# Recognizing phospholipase A2 with a helical minibinder

The surface that the binder covered on this murine phospholipase A2 was a patch of aliphatic side chains and a tryptophan, bordered by basic residues, asparagines and a glycine-rich loop. The binder was a 69-residue miniprotein with three helices.

Target sequence: MKLLLLAALLTAGAAAHSISPRAVWQFRNMIKCTIPGSDPLKDYNNYGCYCGLGGWGTPVDDLDRCCQTHDHCYSQAKKLESCKFLIDNPYTNTYSYSCSGSEITCSAKNNKCEDFICNCDREAAICFSKVPYNKEYKNLDTGKFC

Starting binder: FPMTVKEFYEMAFNYILAITGKEQEEFLKNLGKAIEKTKKEEPKSNPDSIFFLAFFEAAEKFEEKKAAQ

In the starting complex, the binder's N-terminal loop lay against target H70, D71, Y74 and Y91, helix 1 touched target P21 and L53, and helix 3 crossed target V24, W25 and L41. Every structure and effect described here came from a model's prediction and rating of the interface, not from measurement.

Each trial altered the running best and was compared with it, and substitutions were carried forward only when the variant ranked higher. All substitutions refer to the binder.

## The basic border

In trial 1, E42Q+E60Y ranked far lower than the starting design. On binder helix 3, E60 had rested on target W25 and formed a salt bridge with target R28. Tyrosine kept the ring contact but could not supply the charge. In the binder's loop, position 42 only grazed target K42 and K138 with either side chain, making the lost bridge the likelier cause.

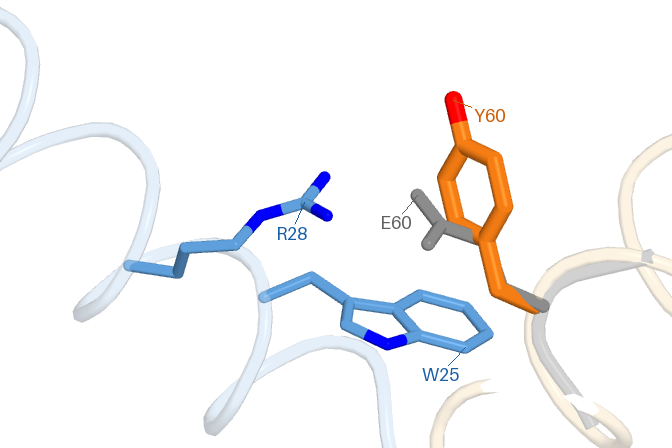
E60Y beside target W25 and R28, with the old side chain gray, the new one orange and target residues blue. The close-ups each come from a single predicted structure, whose polar contacts are dashed; only those that persist from model to model count as bonds in the text.

Trial 2, D48E+E63P, was predicted to diminish binding. Binder E63, farther along helix 3, had paired with target R22 and leaned on W25. Proline, which is uncharged and tends to disrupt helices, held neither contact, although neighboring binder E64 took up the bridge. Position 48, in the same helix, still just brushed target L53.

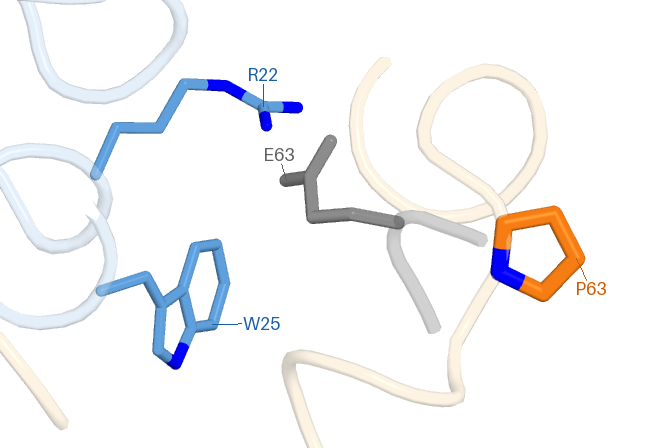
E63P with target R22 and W25.

The calculation strongly disfavored E41A+E42I in trial 3. Binder E41, on helix 2, lost its salt bridge to target K42, and isoleucine gave up the faint contacts of E42 with target K42 and K138. Removing two carboxylates beside these lysines probably weakened the local electrostatic attraction.

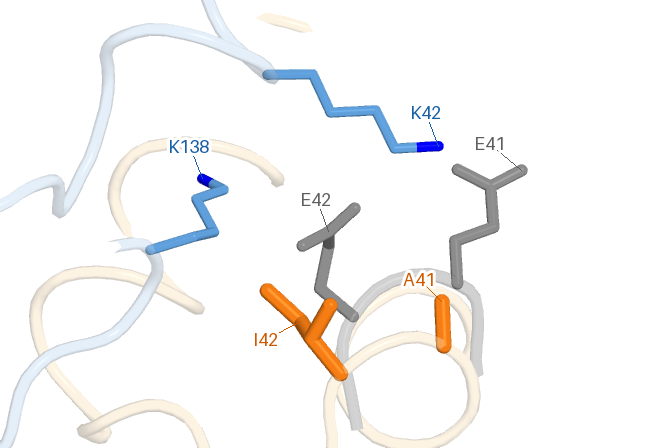
E41A and E42I near target K42 and K138.

F8M+E63Y ranked much worse in trial 4. Binder F8, on helix 1, had lain against target L53, while E63 had bridged to target R22. The model could not place this variant with confidence, so its new contacts and the share of each substitution remained unknown.

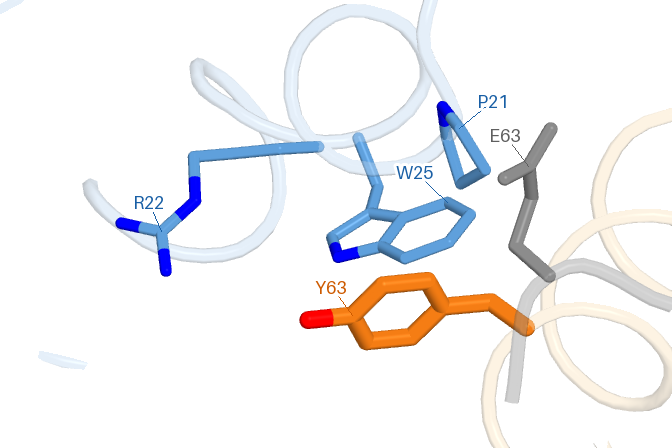
E63Y with target P21, R22 and W25.

## The N-terminus and the asparagine loops

Trial 5, F1M+F56M, was predicted to boost binding and became the running best. The binder's terminal phenylalanine had sat against target V24, F27 and L41. Methionine instead lay on target G52, made a backbone hydrogen bond with it, and used its backbone to bond to target D71 as well. On helix 3, M56 kept the contacts with target P21 and V24 and exchanged W25 for L41. Flexible, unbranched side chains may have settled more easily than rigid rings, but neither substitution was tested alone.

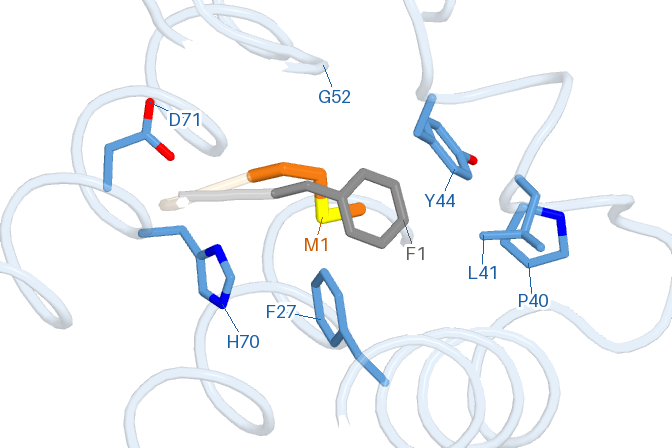
F1M among target F27, L41, G52, H70 and D71.

In trial 6, S45Q+E60Q was computed to be highly unfavorable. Binder loop residue S45 had hydrogen-bonded to target N139, whereas the longer glutamine bonded to target N45. Q60 stayed on target W25, but its salt bridge with R28 became a hydrogen bond. Polar contacts thus survived at both sites, though a neutral amide may have been a poor replacement for the charge.

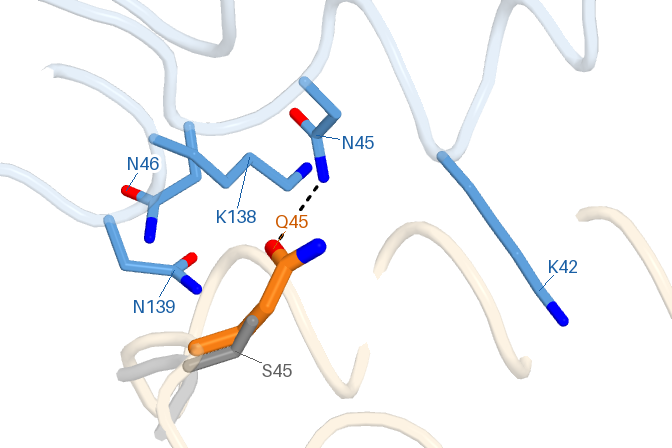
S45Q near target N45, N46 and N139.

E10W+K44Q left the ranking about unchanged in trial 7 and was not kept. On helix 1, binder E10 had touched target A12, and tryptophan found no lasting partner. In the loop, Q44 only skimmed target N139, where K44 had packed. Both contacts appeared dispensable.

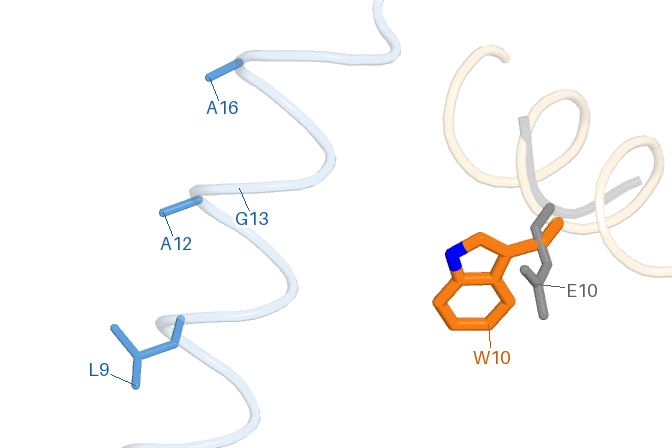
E10W near target L9, A12 and A16.

## Around target L53 and W25

Trial 8, M3L+E60D, ranked far worse. In the binder's N-terminal loop, leucine preserved the backbone bond to target G54 and the contact with target L53, while trading I19 for Y91. D60 still reached target W25 and R28, but the bridge from binder E63 to target R22 disappeared. The shorter acid may have shifted helix 3 to reach its partner, although M3L could also have contributed.

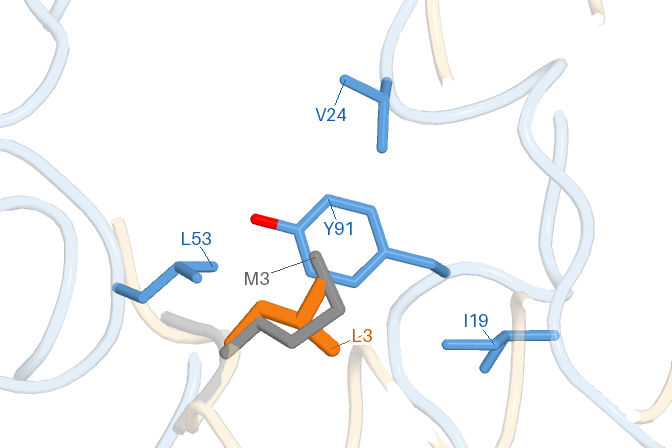
M3L among target I19, V24, L53 and Y91.

F52M+E63A was predicted to diminish binding greatly in trial 9. Binder F52, on helix 3, had spanned target L41, N45 and L53, and methionine no longer reached L41. Alanine at 63 touched target W25 but could not pair with R22. Binder contacts with target N46 also vanished, suggesting a loosening at both ends of the helix.

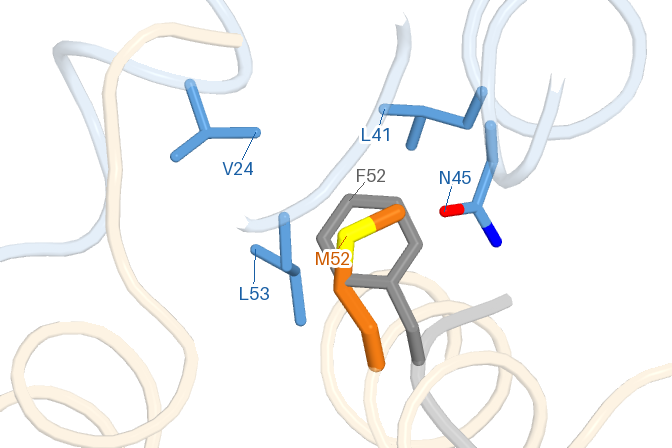
F52M with target V24, L41, N45 and L53.

In trial 10, F8E+E60D ranked far lower. Glutamate at binder position 8 still met target L53, but put a charge against a hydrocarbon side chain, probably at a cost in desolvation. Binder F52 lost its own contact with that leucine. D60 again retained target W25 and R28, so keeping this salt bridge was not enough to protect the design.

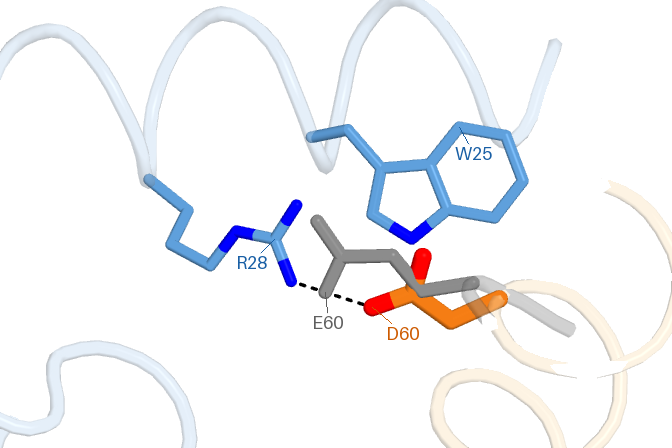
E60D with target W25 and R28.

## Helix 1 and the N-terminal loop

The calculation favored Y15W+E25K in trial 11, and both substitutions passed into the running best. On helix 1, binder W15 rested on target P21 as tyrosine had, and the broader indole may have covered the proline ring more fully. Binder position 25, on helix 2, had no persistent target contact with either charge. Binder M56 also gained target W25, but it had done so in lower-ranking variants too, so the contacts did not clearly explain the gain.

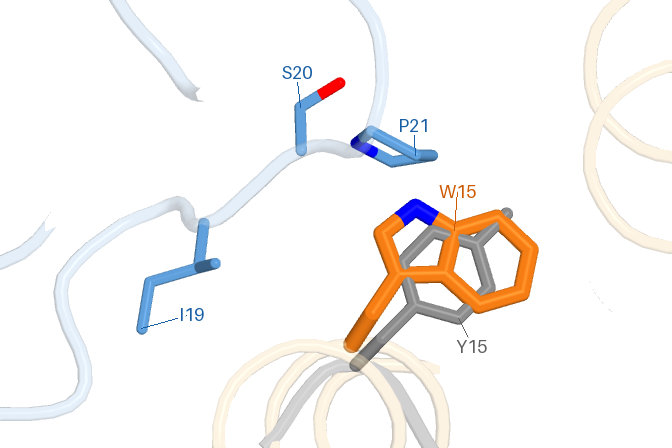
Y15W beside target I19, S20 and P21.

Trial 12, P2Y+S49T, was computed to be unfavorable. Binder P2 had nestled among target H70, D71, Y74 and Y91. Tyrosine kept H70 and Y74, reached I19 and made a backbone hydrogen bond to D71, but lost Y91. On helix 3, T49 only grazed target N46, where serine had packed. The compact originals perhaps fitted these sites more closely.

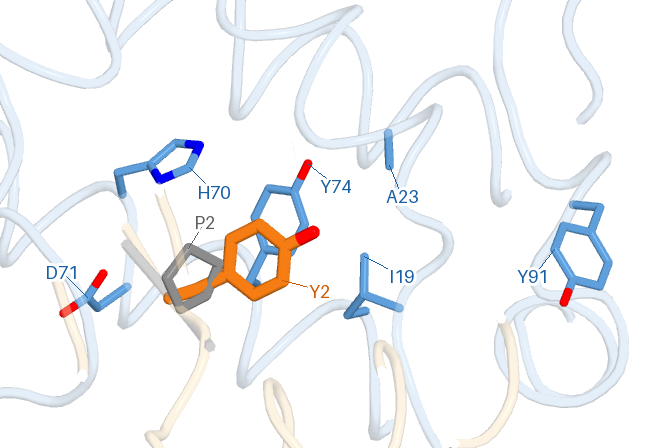
P2Y among target I19, H70, D71, Y74 and Y91.

## The arginines flanking W25

K44L+E60L ranked much lower in trial 13. Binder loop residue K44 had made only marginal contact with target N139, while E60 had engaged both W25 and R28. No reliable arrangement of the complex emerged. Since position 44 had tolerated glutamine, suspicion fell mainly on the lost carboxylate.

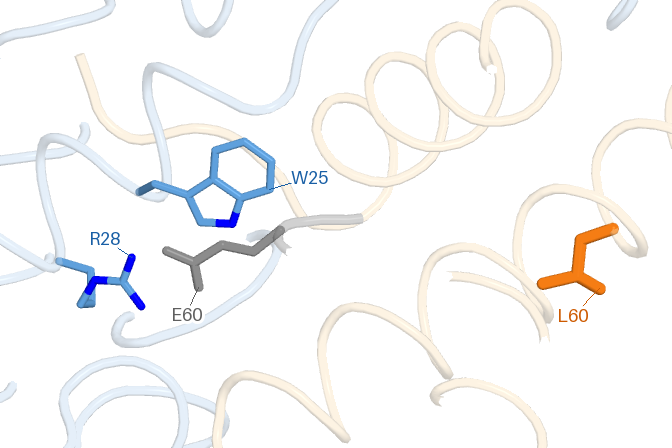
E60L, with the variant laid onto the earlier design's pose, beside target W25 and R28.

In trial 14, E42D+E60K was strongly disfavored by the calculation. Binder K60 still lay on target W25 but brought a positive charge close to R28. In the loop, D42 exchanged packing on target K42 for a salt bridge to K138 and a hydrogen bond to N139, which binder S45 released. Repulsion at R28 plausibly outweighed the new bonds.

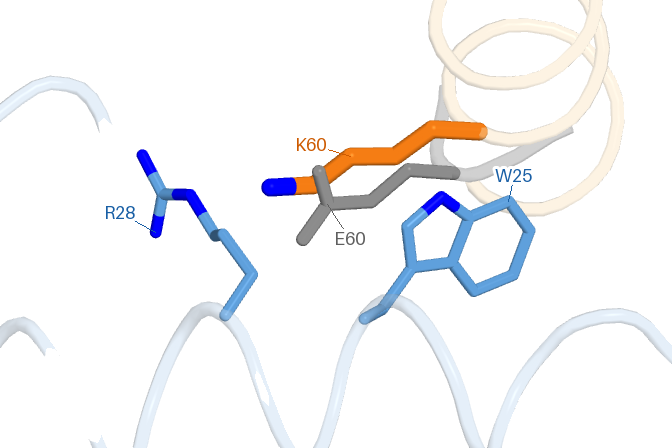
E60K with target W25 and R28.

Trial 15, M11R+E63K, was predicted to diminish binding sharply. Binder M11, on helix 1, had covered the nonpolar target residues I19 and P21, and E63 had paired with R22. Positive charges seemed ill suited to both sites, but the predicted complex was too uncertain to show what either did.

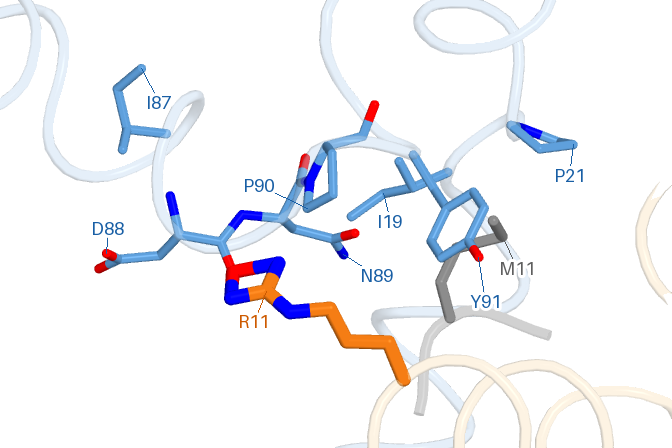
M11R near target I19, P21, P90 and Y91.

E41D+E63K ranked worse in trial 16. Binder K63 stayed on target W25, now facing the like charge of R22. D41 kept its charge but lost the bridge to target K42, presumably for lack of reach, and binder S45 lost target N139. The same lysine at 63 had accompanied a larger drop in trial 15, hinting that M11R carried a cost of its own.

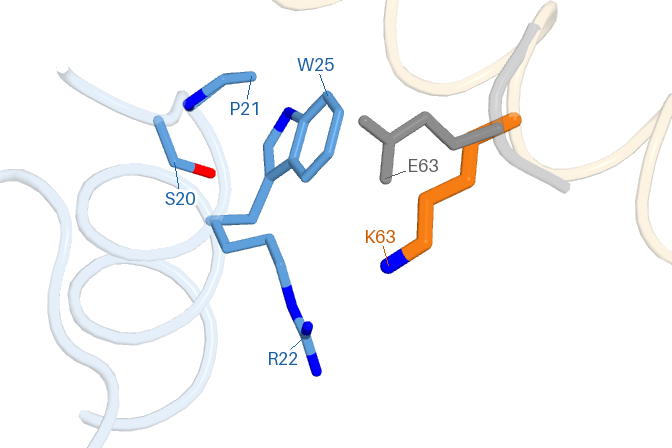
E63K with target P21, R22 and W25.

## The nonpolar patch and its edges

In trial 17, M3Y+M11W was computed to be very unfavorable. Binder Y3 kept the backbone bond to target G54 but moved from target L53 and Y91 to I19 and V24. Binder W11 spread over target S18, S20, P21 and P90 and hydrogen-bonded to the I19 backbone. These added contacts did not account for the decline, though two bulky rings may have crowded the space around I19.

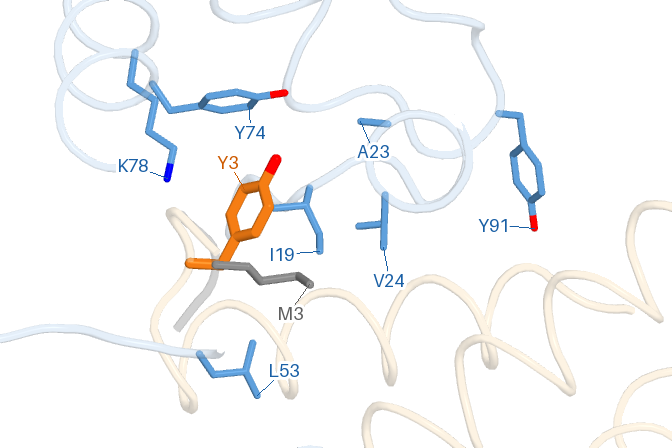
M3Y among target I19, V24, L53 and Y91.

L53S+E60Y ranked far lower in trial 18. The binder's own L53, on helix 3, had packed against target L41 and K42, and serine replaced that nonpolar cover with a hydrogen bond to the L41 backbone. Y60 again kept target W25 without R28, and binder E41 lost its bridge to target K42. Losses in both packing and charge pairing probably contributed.

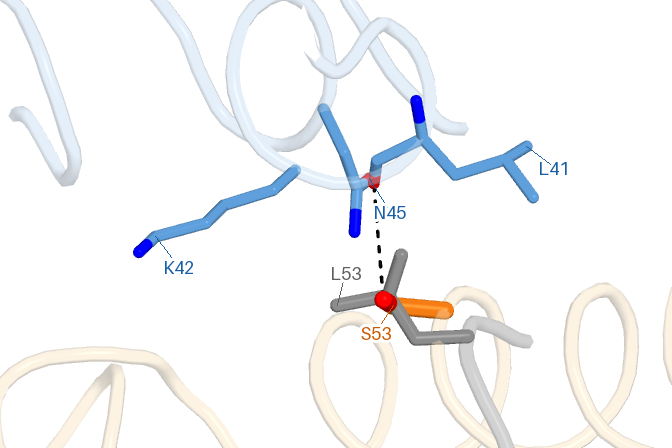
Binder L53S with target L41, K42 and N45.

Trial 19, F8I+E63N, was disfavored by the calculation. Binder I8 still touched target L53, but binder M3 and V5 lost that leucine and M1 lost its packing on target G52. N63 remained on target W25 and offered R22 a hydrogen bond in place of a salt bridge. The smaller side chain at 8 may have unsettled the N-terminal cluster while the amide weakened the arginine contact.

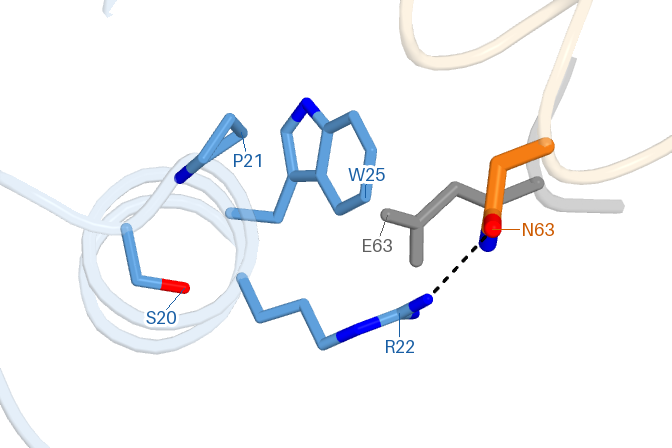
E63N with target P21, R22 and W25.

## What the target asks of a binder

The best design came from trial 11 and carried F1M+Y15W+E25K+F56M. It ranked far above the start, with a confidently predicted interface.

Final binder: MPMTVKEFYEMAFNWILAITGKEQKEFLKNLGKAIEKTKKEEPKSNPDSIFFLAFMEAAEKFEEKKAAQ

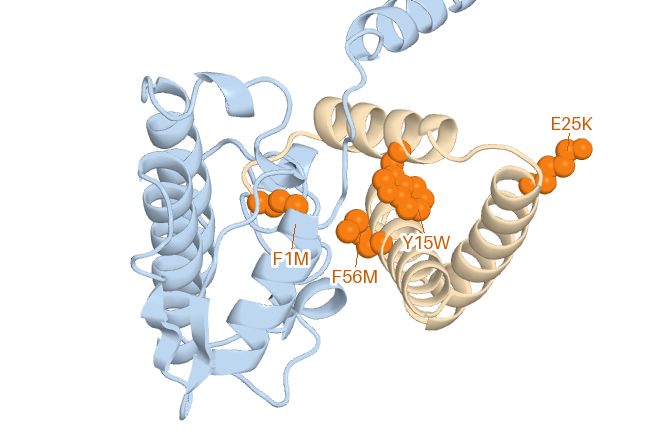
The whole final complex, with the target pale blue, the binder pale orange and side chains that differ from the start as orange spheres.

The predictions favored a nonpolar center bordered by acids. Binder E60 and E63 lay on target W25 and paired with R28 and R22, while E41 paired with target K42. Every variant that replaced one of these glutamates ranked lower, and those altered at 60 always ranked far lower, even with aspartate. Both charge and length appeared to matter, although substitutions always came in pairs and no single effect was isolated.

In the center, the calculation favored phenylalanines at binder positions 8 and 52 against target L53, leucine at 53 against target L41 and K42, and M11, W15 and M56 around target P21. At the N-terminus it favored M1, a compact P2 and a flexible M3, with backbone bonds to target D71 and G54. Small serines at binder positions 45 and 49 suited target N139 and N46, while positions 10 and 44 tolerated the changes tried together there.

The predictions argued against positive charge facing the target's arginines, neutral or shortened replacements for those three glutamates, polar side chains on the nonpolar patch, and bulky rings at binder positions 2, 3 and 11.